Changing a nanobody against a bacterial DUF1573 domain, one variant at a time

The target is a DUF1573 domain-containing protein from bacteria, and the binder is a nanobody.

Target sequence: MIHTNDKKQPPLRLHIFGKVEKFATISPKRVKLTGEAGKKIKGYVRIIPEKKYPFKLVEQKEGQGKNISYTIERVVAETGEEYLLTVKNLKQTKDRYFETITIKTDTMIQPEIKIRIYGNITEPK

Starting nanobody, numbered sequentially from its first residue: QVQLQESGGGLVAAGGSLRLSCAASGNDIILYRMGWYRQAPGKERELVASISIFDRTKYADSVKGRFTISRDNAKNTVYLAMASLKPEDTAVYYCAAVEVVLKLGERPSSDPKIYWGQGTQVTVSS

Here is the predicted structure of the unmutated complex.
């Protein structure tokens, strides 16, 4: 039998004695990009893998969606492996949009992390 | 690069309170481990308090329970609330921003880049 590490499998949660254990602290899980078209509009997401289930983020250190760009950077921290996701709006006109950033991990337990992006870009005054 | 400007220092009686502010420009403070340091005459500069990009705080033992570091990302400002001040708290207080976000392929540096404010004098009289 061959075991595969298919990174497209849905995220898994562990049940230990009826409890659901956390795989990472993600703050916030939804990013609001609100501002006037033509201004720099960005948001930040902090990602801290739970030490009991350590993982690293793989590939897609930079990426681009339809209305956004993003980078994922490692943070020097005293308490372990931590990441900062920076999301920037690319839309230059009035719009409302939704996007999802999918970040791949190196573990079968939680192969993907999804971050929801809501953009609310208004007209300049 | 981030620029830092402290304010709120002054002369205060022992037992009193002050709140220091550190206004940042040129970059967002959420990208840095922010800290307050102080330097008394004839002594080395020492860490007083720090706050990580994940809001974890640390304090020097000498100020624990009396000082509180906080930040306001919307105002791009870091604060140090100082209570129960003692004459030994007399020093120049410096705001600092430490680079902690690594670009792709970087290794942690033994000498991370630190941006300093100009300092603000706190004098506690008996």
């Amino acid at each position: 039998m061959i075991h595969t590490n298919d990174k497209k499998q849905p995220p898994l949660r562990l049940h230990i004695f009826g409890k659901v254990e956390k795989f990472a602290t993600i703050s916030p899980k939804r990013v609001k990009l609100t501002g006037e078209a033509g201004k720099k509009i960005k948001g930040y997401v902090r990602i801290i893998p739970e030490k009991k289930y350590p993982f690293k983020l793989v590939e897609q250190k930079e990426g681009q969606g339809k209305n956004i760009s993003y980078t994922i950077e490692r943070v020097v921290a005293e308490t372990g492996e931590e990441y900062l996701l920076t999301v920037k709006n690319l839309k230059q006109t009035k719009d409302r949009y939704f996007e999802t950033i999918t970040i791949k991990t190196d573990t079968m337990i939680q192969p993907e992390i999804k971050i929801r992006i809501y953009g609310n870009i208004t007209e300049p005054k | 690069q981030v620029q830092l400007q402290e304010s709120g220092g002054g002369l205060v009686a022992a037992g009193g309170s002050l709140r220091l502010s550190c206004a940042a420009s040129g970059n967002d403070i959420i990208l840095y481990r922010m800290g307050w340091y102080r330097q008394a005459p004839g002594k080395e500069r020492e860490l007083v308090a720090s706050i990580s990009i994940f809001d974890r705080t640390k304090y020097a033992d000498s100020v624990k329970g009396r000082f509180t570091i906080s930040r306001d990302n919307a105002k791009n400002t870091v604060y140090l609330a100082m209570a129960s001040l003692k004459p030994e708290d007399t020093a120049v207080y410096y705001c600092a921003a430490v680079e902690v976000v690594l670009k792709l392929g970087e290794r942690p540096s033994s000498d991370p880049k630190i941006y300093w404010g100009q300092g603000t004098q706190v004098t506690v009289s008996s």

Every structure and every outcome here comes from a prediction model; nothing has been measured at the bench.

The first variant is Leu31Asp + Ile53Asn. In the starting design, binder Leu31, in CDR1, packs against the target's Tyr44. Binder Ile53, in CDR2, packs on the target's Val75 and makes a hydrogen bond from its backbone to the target's Arg46. The variant is far inferior by the score, and the starting design stays the incumbent. The model no longer settles on a dependable placement, so there are no new contacts to read. An acid at 31, where an oily side chain met a tyrosine ring, probably contributes, but this pair cannot say what the change at 53 does.

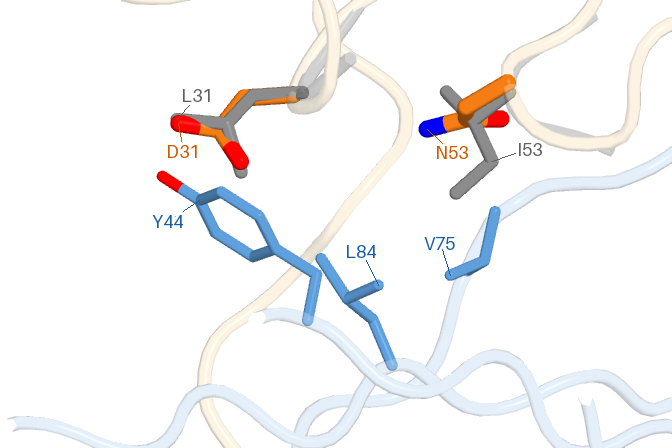
Leu31Asp and Ile53Asn laid onto the earlier design's pose, with the old side chains in gray, the new ones in orange and the target's Tyr44, Val75 and Leu84 in blue. Dashes in these pictures mark polar contacts in a single prediction; a bond that most other predictions lack is treated as absent in the text.

Next comes Ile30Tyr + Leu104Pro. Binder Ile30, in CDR1, also rests on the target's Tyr44, while binder Leu104, in CDR3, packs on the target's Lys61. The pair is predicted to bind more weakly than the incumbent, which is kept. Again the model offers no trustworthy pose. Proline is rigid and may not suit the shape of the loop at 104, though the larger, more polar tyrosine at 30 could equally be at fault.

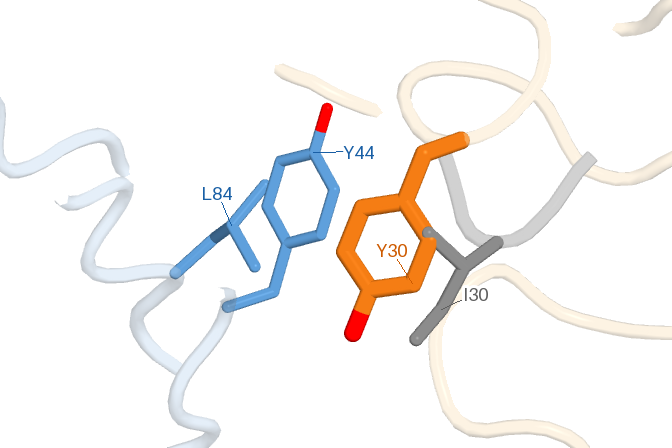
Ile30Tyr beside the target's Tyr44 and Leu84.

Phe54Leu + Glu106Ile changes one busy residue and one quiet one. Binder Phe54, in CDR2, packs on the target's Arg46, Ile48, Val75 and Glu82; binder Glu106, in CDR3, only grazes the target's Arg74. The model predicts a large loss and the incumbent stands. No reliable arrangement survives. Leucine is oily but smaller than phenylalanine and has no ring, so it probably covers less of this patch. The second change removes a negative charge near an arginine, and its share is unknown.

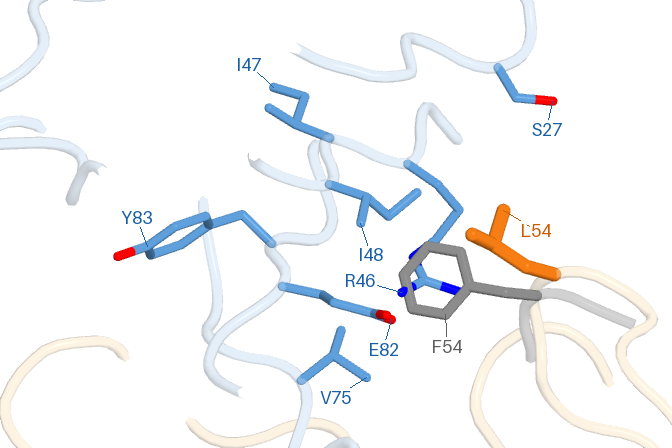
Phe54Leu near the target's Arg46, Ile48, Val75, Glu82 and Tyr83.

The variant Ile53Ser + Leu102Val returns to position 53. Binder Ile53 has the contacts described above. Binder Leu102, in CDR3, pairs backbone to backbone with the target's Arg74 and packs on Arg74 and Val76. This variant is superior by the score, so both changes are carried forward in a new incumbent. Ser53 gives up the packing on Val75 but keeps its backbone hydrogen bond to Arg46, and Val102 keeps all the contacts of the old leucine. Elsewhere, binder Leu104 now also packs on the target's Ile72, Arg74 and Tyr83, while Leu31 loses its packing on Tyr44. The fuller contact around Leu104 may account for the gain, but the credit cannot be divided between the two changes.

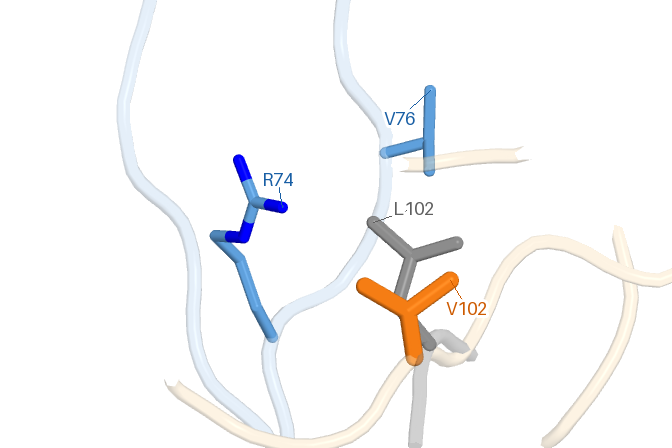
Leu102Val beside the target's Arg74 and Val76.

On this incumbent, the next variant is Asp28Ser + Leu104Ile. Binder Asp28, in CDR1, forms a salt bridge with the target's Lys42, and it both hydrogen-bonds to and packs on Tyr44. Leu104 packs on Lys61, Ile72, Arg74 and Tyr83, with a backbone hydrogen bond to Lys61. Predicted binding is weaker, and neither change is kept. Ser28 retains only the packing on Tyr44. Ile104 holds most of its contacts, exchanging Arg74 for Glu73. Losing the negative charge that faced Lys42 is the likelier cause, although the two changes were not tested apart.

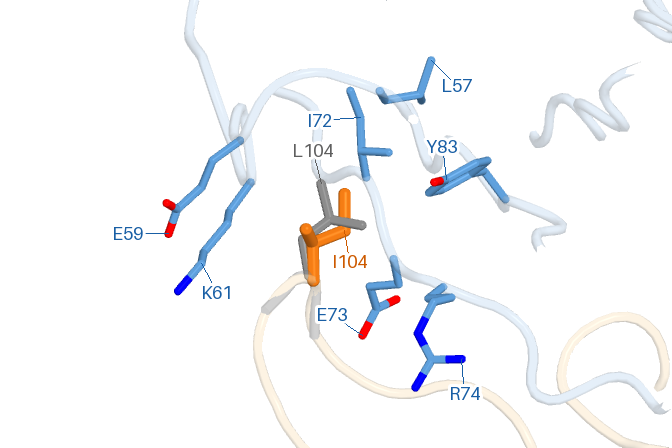
Leu104Ile among the target's Leu57, Lys61, Ile72, Glu73, Arg74 and Tyr83.

Leu31Glu + Ile114Val follows. In the incumbent, binder Leu31 makes only slight contact with the target's Tyr44 and Leu84, and binder Ile114, in CDR3, has no steady contact with the target. The variant is predicted to be damaging, and the incumbent is unchanged. Glu31 now sits near the target's Glu73, two negative charges close together, which is a plausible reason for the loss. Val114 still touches nothing steadily, and binder Val100 no longer packs on the target's Val75.

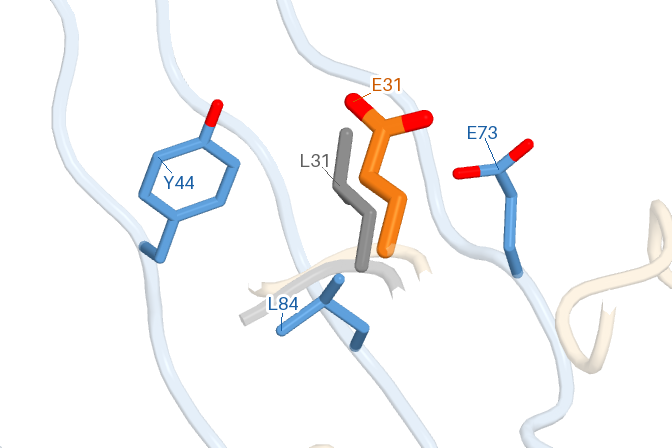
Leu31Glu near the target's Tyr44, Glu73 and Leu84.

Val101Leu is a single change, so its effect can be read directly. Binder Val101, in CDR3, packs on the target's Glu73. The model predicts a gain, and Leu101 joins the incumbent. The longer side chain still lies on Glu73 and also reaches Val75 and Leu84, so extra oily contact is the natural explanation. Leu31 packs on Tyr44 again, while Val102 loses its packing on Arg74 but not its backbone pairing.

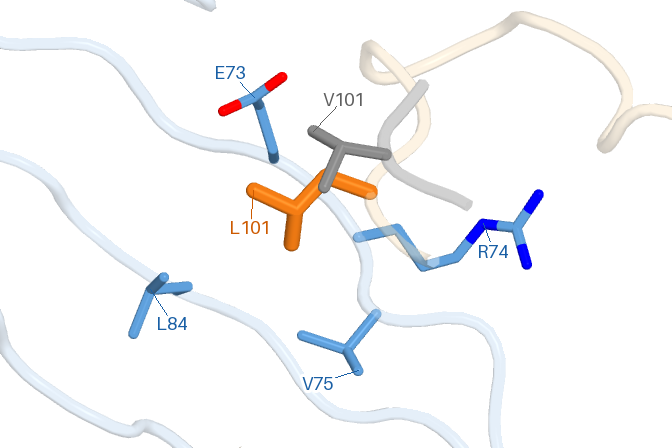
Val101Leu beside the target's Glu73, Val75 and Leu84.

Ser109Pro, also made alone, alters a CDR3 residue of the binder that has no steady contact with the target. It is predicted to be tolerated, scoring about level with the incumbent, and is not carried forward. Pro109 makes no steady contact either, which fits the absence of any clear effect.

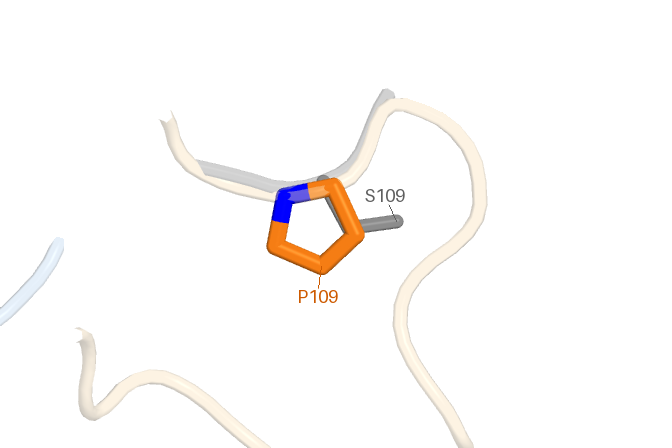
Ser109Pro, with no target residue close enough to be drawn.

Val102Asn + Asp111Arg changes two more CDR3 residues. Binder Val102 is now held to the target only by its backbone pairing with Arg74, and binder Asp111 has no steady contact. This variant is predicted to bind more tightly, and both changes enter the incumbent. Asn102 keeps the backbone pairing, and Arg111 still meets nothing steadily. Around them, Ile30 gains packing on the target's Leu84, Phe54 on Tyr83 and Arg56 on Glu82. In exchange, the salt bridge from binder Lys58 to the target's Glu78, the backbone pairing of Val100 with Val76 and the packing of Leu101 on Val75 all disappear. A polar side chain is plausible at 102 because the backbone makes the contact there, but these mixed shifts do not explain the gain or show which change earned it.

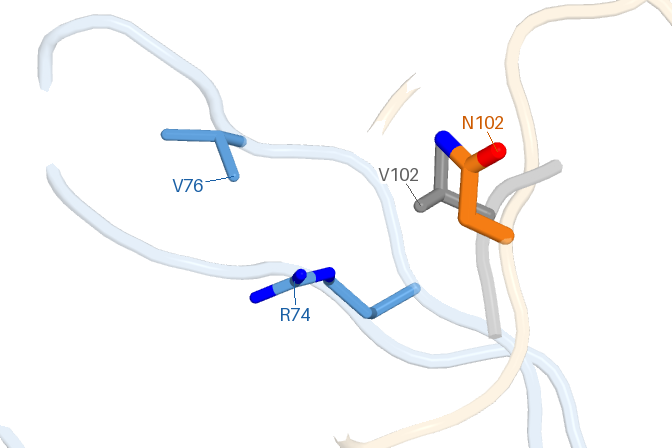
Val102Asn beside the target's Arg74 and Val76.

Ser53Asp + Arg56Tyr alters two CDR2 residues. Binder Ser53 makes its backbone hydrogen bond to the target's Arg46, and binder Arg56 packs on the target's Glu82 and forms a salt bridge with it. The variant is far inferior by the score, so the incumbent holds. The model finds no convincing pose. Tyrosine has no positive charge to offer Glu82, which probably matters; the part played by Asp53 stays open.

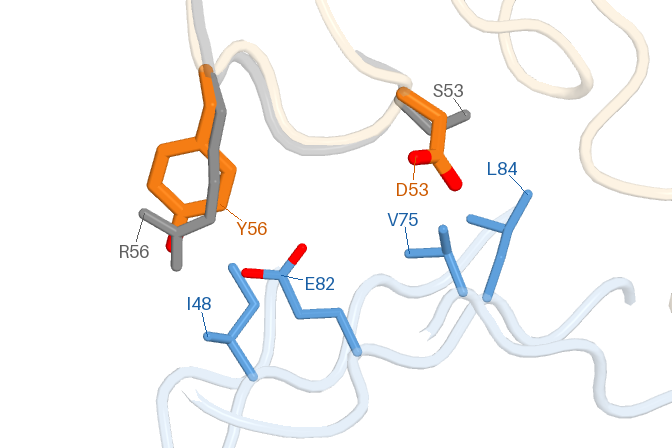
Ser53Asp and Arg56Tyr laid onto the earlier design's pose, near the target's Ile48, Val75, Glu82 and Leu84.

In Asp28His + Phe54Glu, binder Asp28 begins with its salt bridge to Lys42 and its contacts with Tyr44. Phe54 now packs on the target's Arg46, Ile48, Val75, Glu82, Tyr83 and Leu84. The predicted loss is large, and neither change is kept. The binder shifts on the target. His28 has little more than a touch on Tyr44, and Glu54 gains a salt bridge with Arg46 but lies close to the like-charged Glu82. Binder Arg33 finds a salt bridge with the target's Glu78, whereas binder Asp55 loses its own with Arg46. Trading a broad aromatic contact for a charge beside Glu82 is a likely part of the cost.

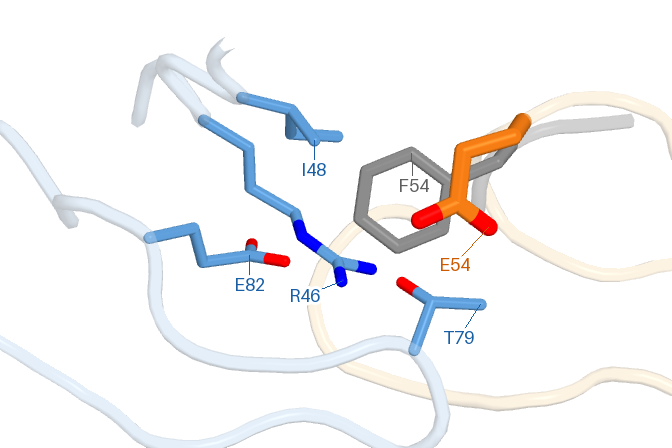
Phe54Glu near the target's Arg46, Ile48 and Glu82, with the old binder laid onto the new pose.

Leu101Lys stands alone. Binder Leu101 packs on the target's Glu73, Arg74 and Leu84. Predicted binding is much weaker, and leucine stays. Lys101 still packs on Glu73, Val75 and Leu84, while Ile30 loses Leu84 and Arg56 loses its packing on Glu82. Those contacts alone hardly explain so large a drop; a charged group placed among oily neighbors may be part of it.

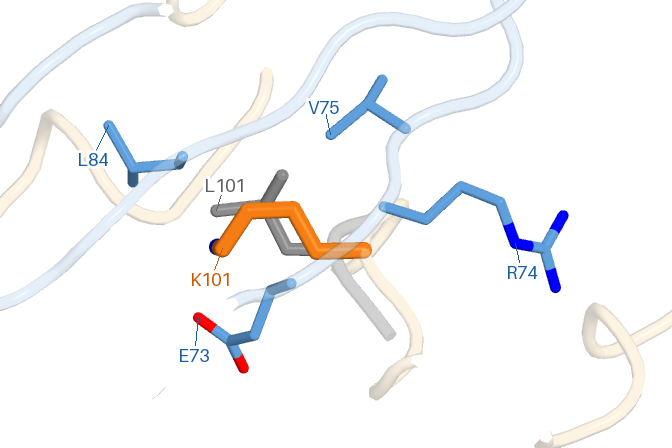
Leu101Lys beside the target's Glu73, Arg74, Val75 and Leu84.

Leu104Met is another single change. Binder Leu104 packs on the target's Leu57, Lys61, Ile72, Arg74 and Tyr83. The score is practically unmoved, so the change is predicted to be tolerated but is not adopted. Met104 keeps Leu57, Ile72, Arg74 and Tyr83, and meets Glu59 and Gln60 in place of Lys61. Binder Lys103 loses its packing on Lys61. Both side chains are oily and similar in size, which fits the even result.

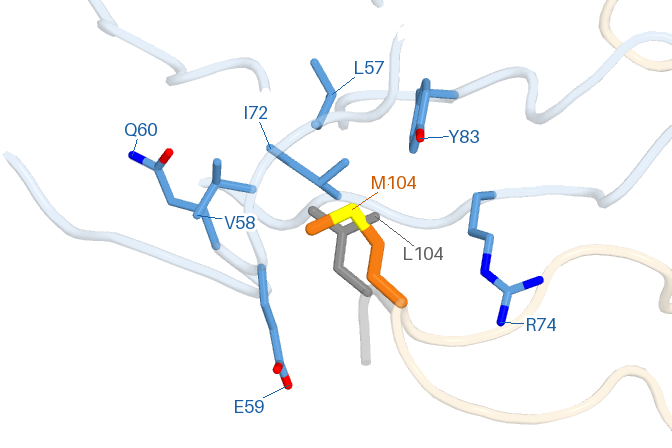
Leu104Met among the target's Leu57, Glu59, Gln60, Ile72, Arg74 and Tyr83.

Phe54Leu + Lys103Ile brings leucine back to 54. Phe54 has the same broad set of contacts as before, and binder Lys103, in CDR3, packs on the target's Lys61 and forms a salt bridge with Glu62. The model predicts a severe loss, and the incumbent remains. No steady pose emerges. The smaller side chain at 54 and the missing positive charge at 103 could each contribute.

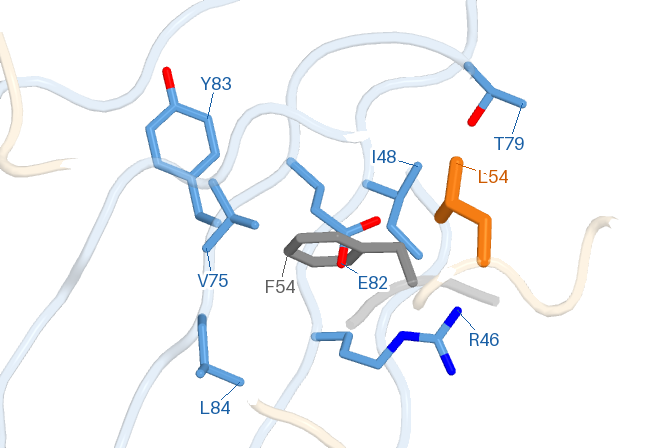
Phe54Leu near the target's Arg46, Ile48, Val75, Glu82, Tyr83 and Leu84.

Ile30Leu + Pro108Ile looks mild on paper. Binder Ile30 packs on the target's Tyr44 and Leu84, and binder Pro108, in CDR3, just brushes Arg74. Even so, the variant is far inferior by the score and is set aside. The binder has no dependable placement, and the earlier contacts do not explain why. Replacing a rigid proline may loosen the loop, but that is only a possibility.

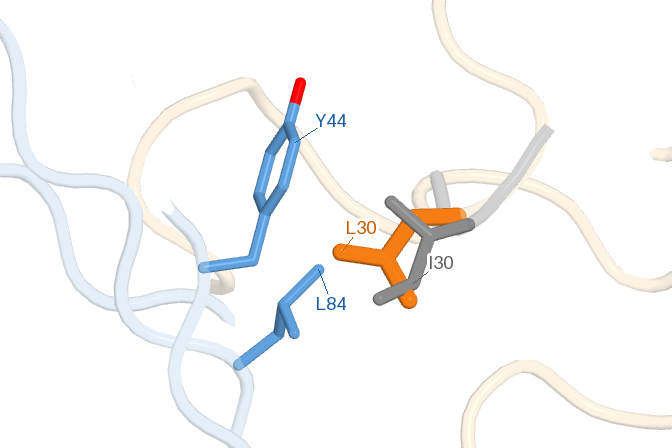
Ile30Leu laid onto the earlier design's pose, beside the target's Tyr44 and Leu84.

Leu31Ile + Asp55Lys pairs a small change with a reversal of charge. Binder Leu31 packs on Tyr44, and binder Asp55, in CDR2, forms a salt bridge with the target's Arg46. The variant is predicted to be strongly damaging, and the incumbent stays. The binder takes up a different pose, in which Ile31 still packs on Tyr44 but Lys55 has no steady contact. A positive charge cannot replace the aspartate's attraction to Arg46, so the change at 55 is the likelier culprit.

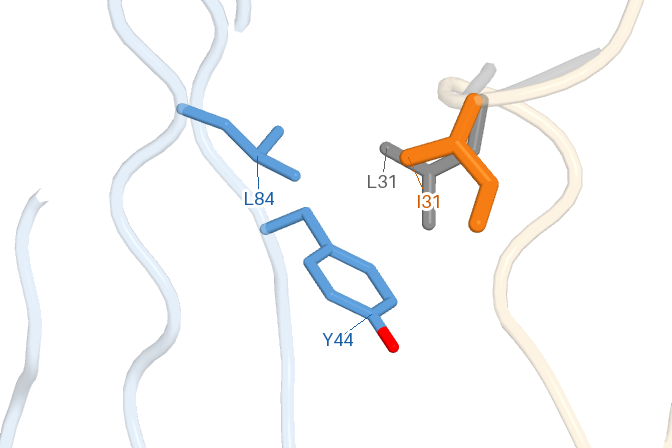
Leu31Ile near the target's Tyr44 and Leu84, with the old binder laid onto the new pose.

Phe54Lys + Leu104Met puts a positive charge where Phe54 packs on its six target residues, and repeats the methionine at 104, where leucine packs on Leu57, Lys61, Ile72, Arg74 and Tyr83. Predicted binding is far weaker, and neither change is taken up. No believable pose is left. Since Leu104Met alone was tolerated on this same incumbent, the loss points to Lys54, which swaps an aromatic ring for a charge like that of nearby Arg46.

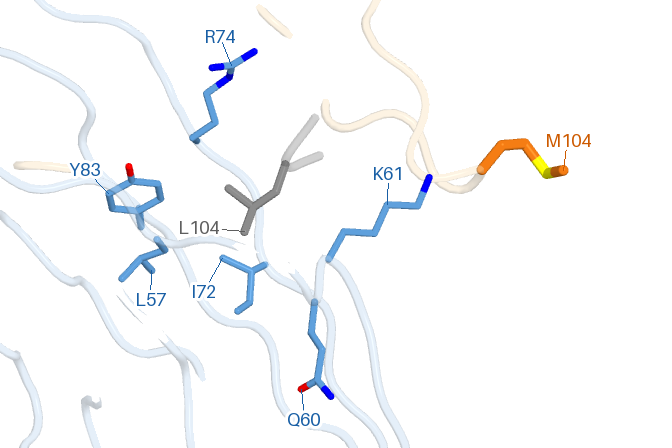
Leu104Met laid onto the earlier design's pose, near the target's Leu57, Lys61, Ile72, Arg74 and Tyr83.

The overall best is therefore the incumbent formed by Val102Asn + Asp111Arg. It differs from the starting design by Ile53Ser, Val101Leu, Leu102Asn and Asp111Arg, and is far superior to it by the score.

Final nanobody sequence: QVQLQESGGGLVAAGGSLRLSCAASGNDIILYRMGWYRQAPGKERELVASISSFDRTKYADSVKGRFTISRDNAKNTVYLAMASLKPEDTAVYYCAAVEVLNKLGERPSSRPKIYWGQGTQVTVSS

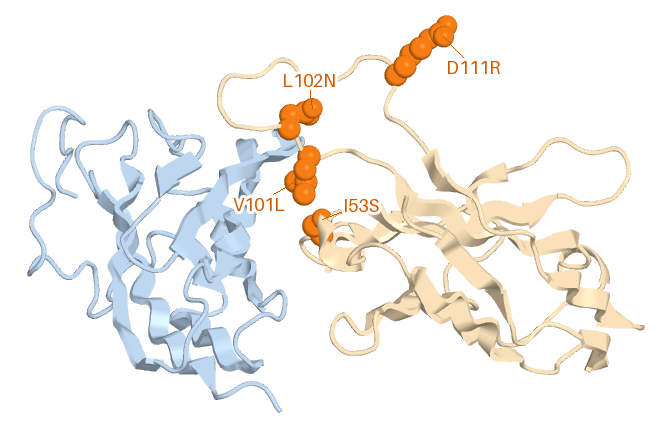
The whole final complex, target in pale blue and binder in pale orange, with the side chains that differ from the start as orange spheres.

What does this target want from a binder? The predictions favor a broad aromatic side chain at 54, lying over Arg46, Ile48, Val75 and Glu82 to Leu84. Leucine, glutamate and lysine there all came with large losses, and lysine is the best isolated of the three. At 101 they favor leucine over valine and clearly over lysine, each tested alone. Position 104 wants an oily, flexible side chain: leucine and methionine serve equally, while isoleucine and proline appeared only in losing pairs.

Around this oily core, charges should be matched to the target: negative at 28 for Lys42 and at 55 for Arg46, positive at 56 for Glu82 and at 103 for Glu62. Every change at these four positions scored worse, though always with a partner. At 30 and 31 the safer choice is to keep the oily residues against Tyr44, and above all to avoid acids at 31, with the same caution about paired changes. Where the backbone makes the contact, as at 53 and 102, small or polar side chains can fit: serine and asparagine both sit in the best design, although aspartate at 53 appeared in a failed pair. Positions without steady contact, such as 109, seem to offer little to gain.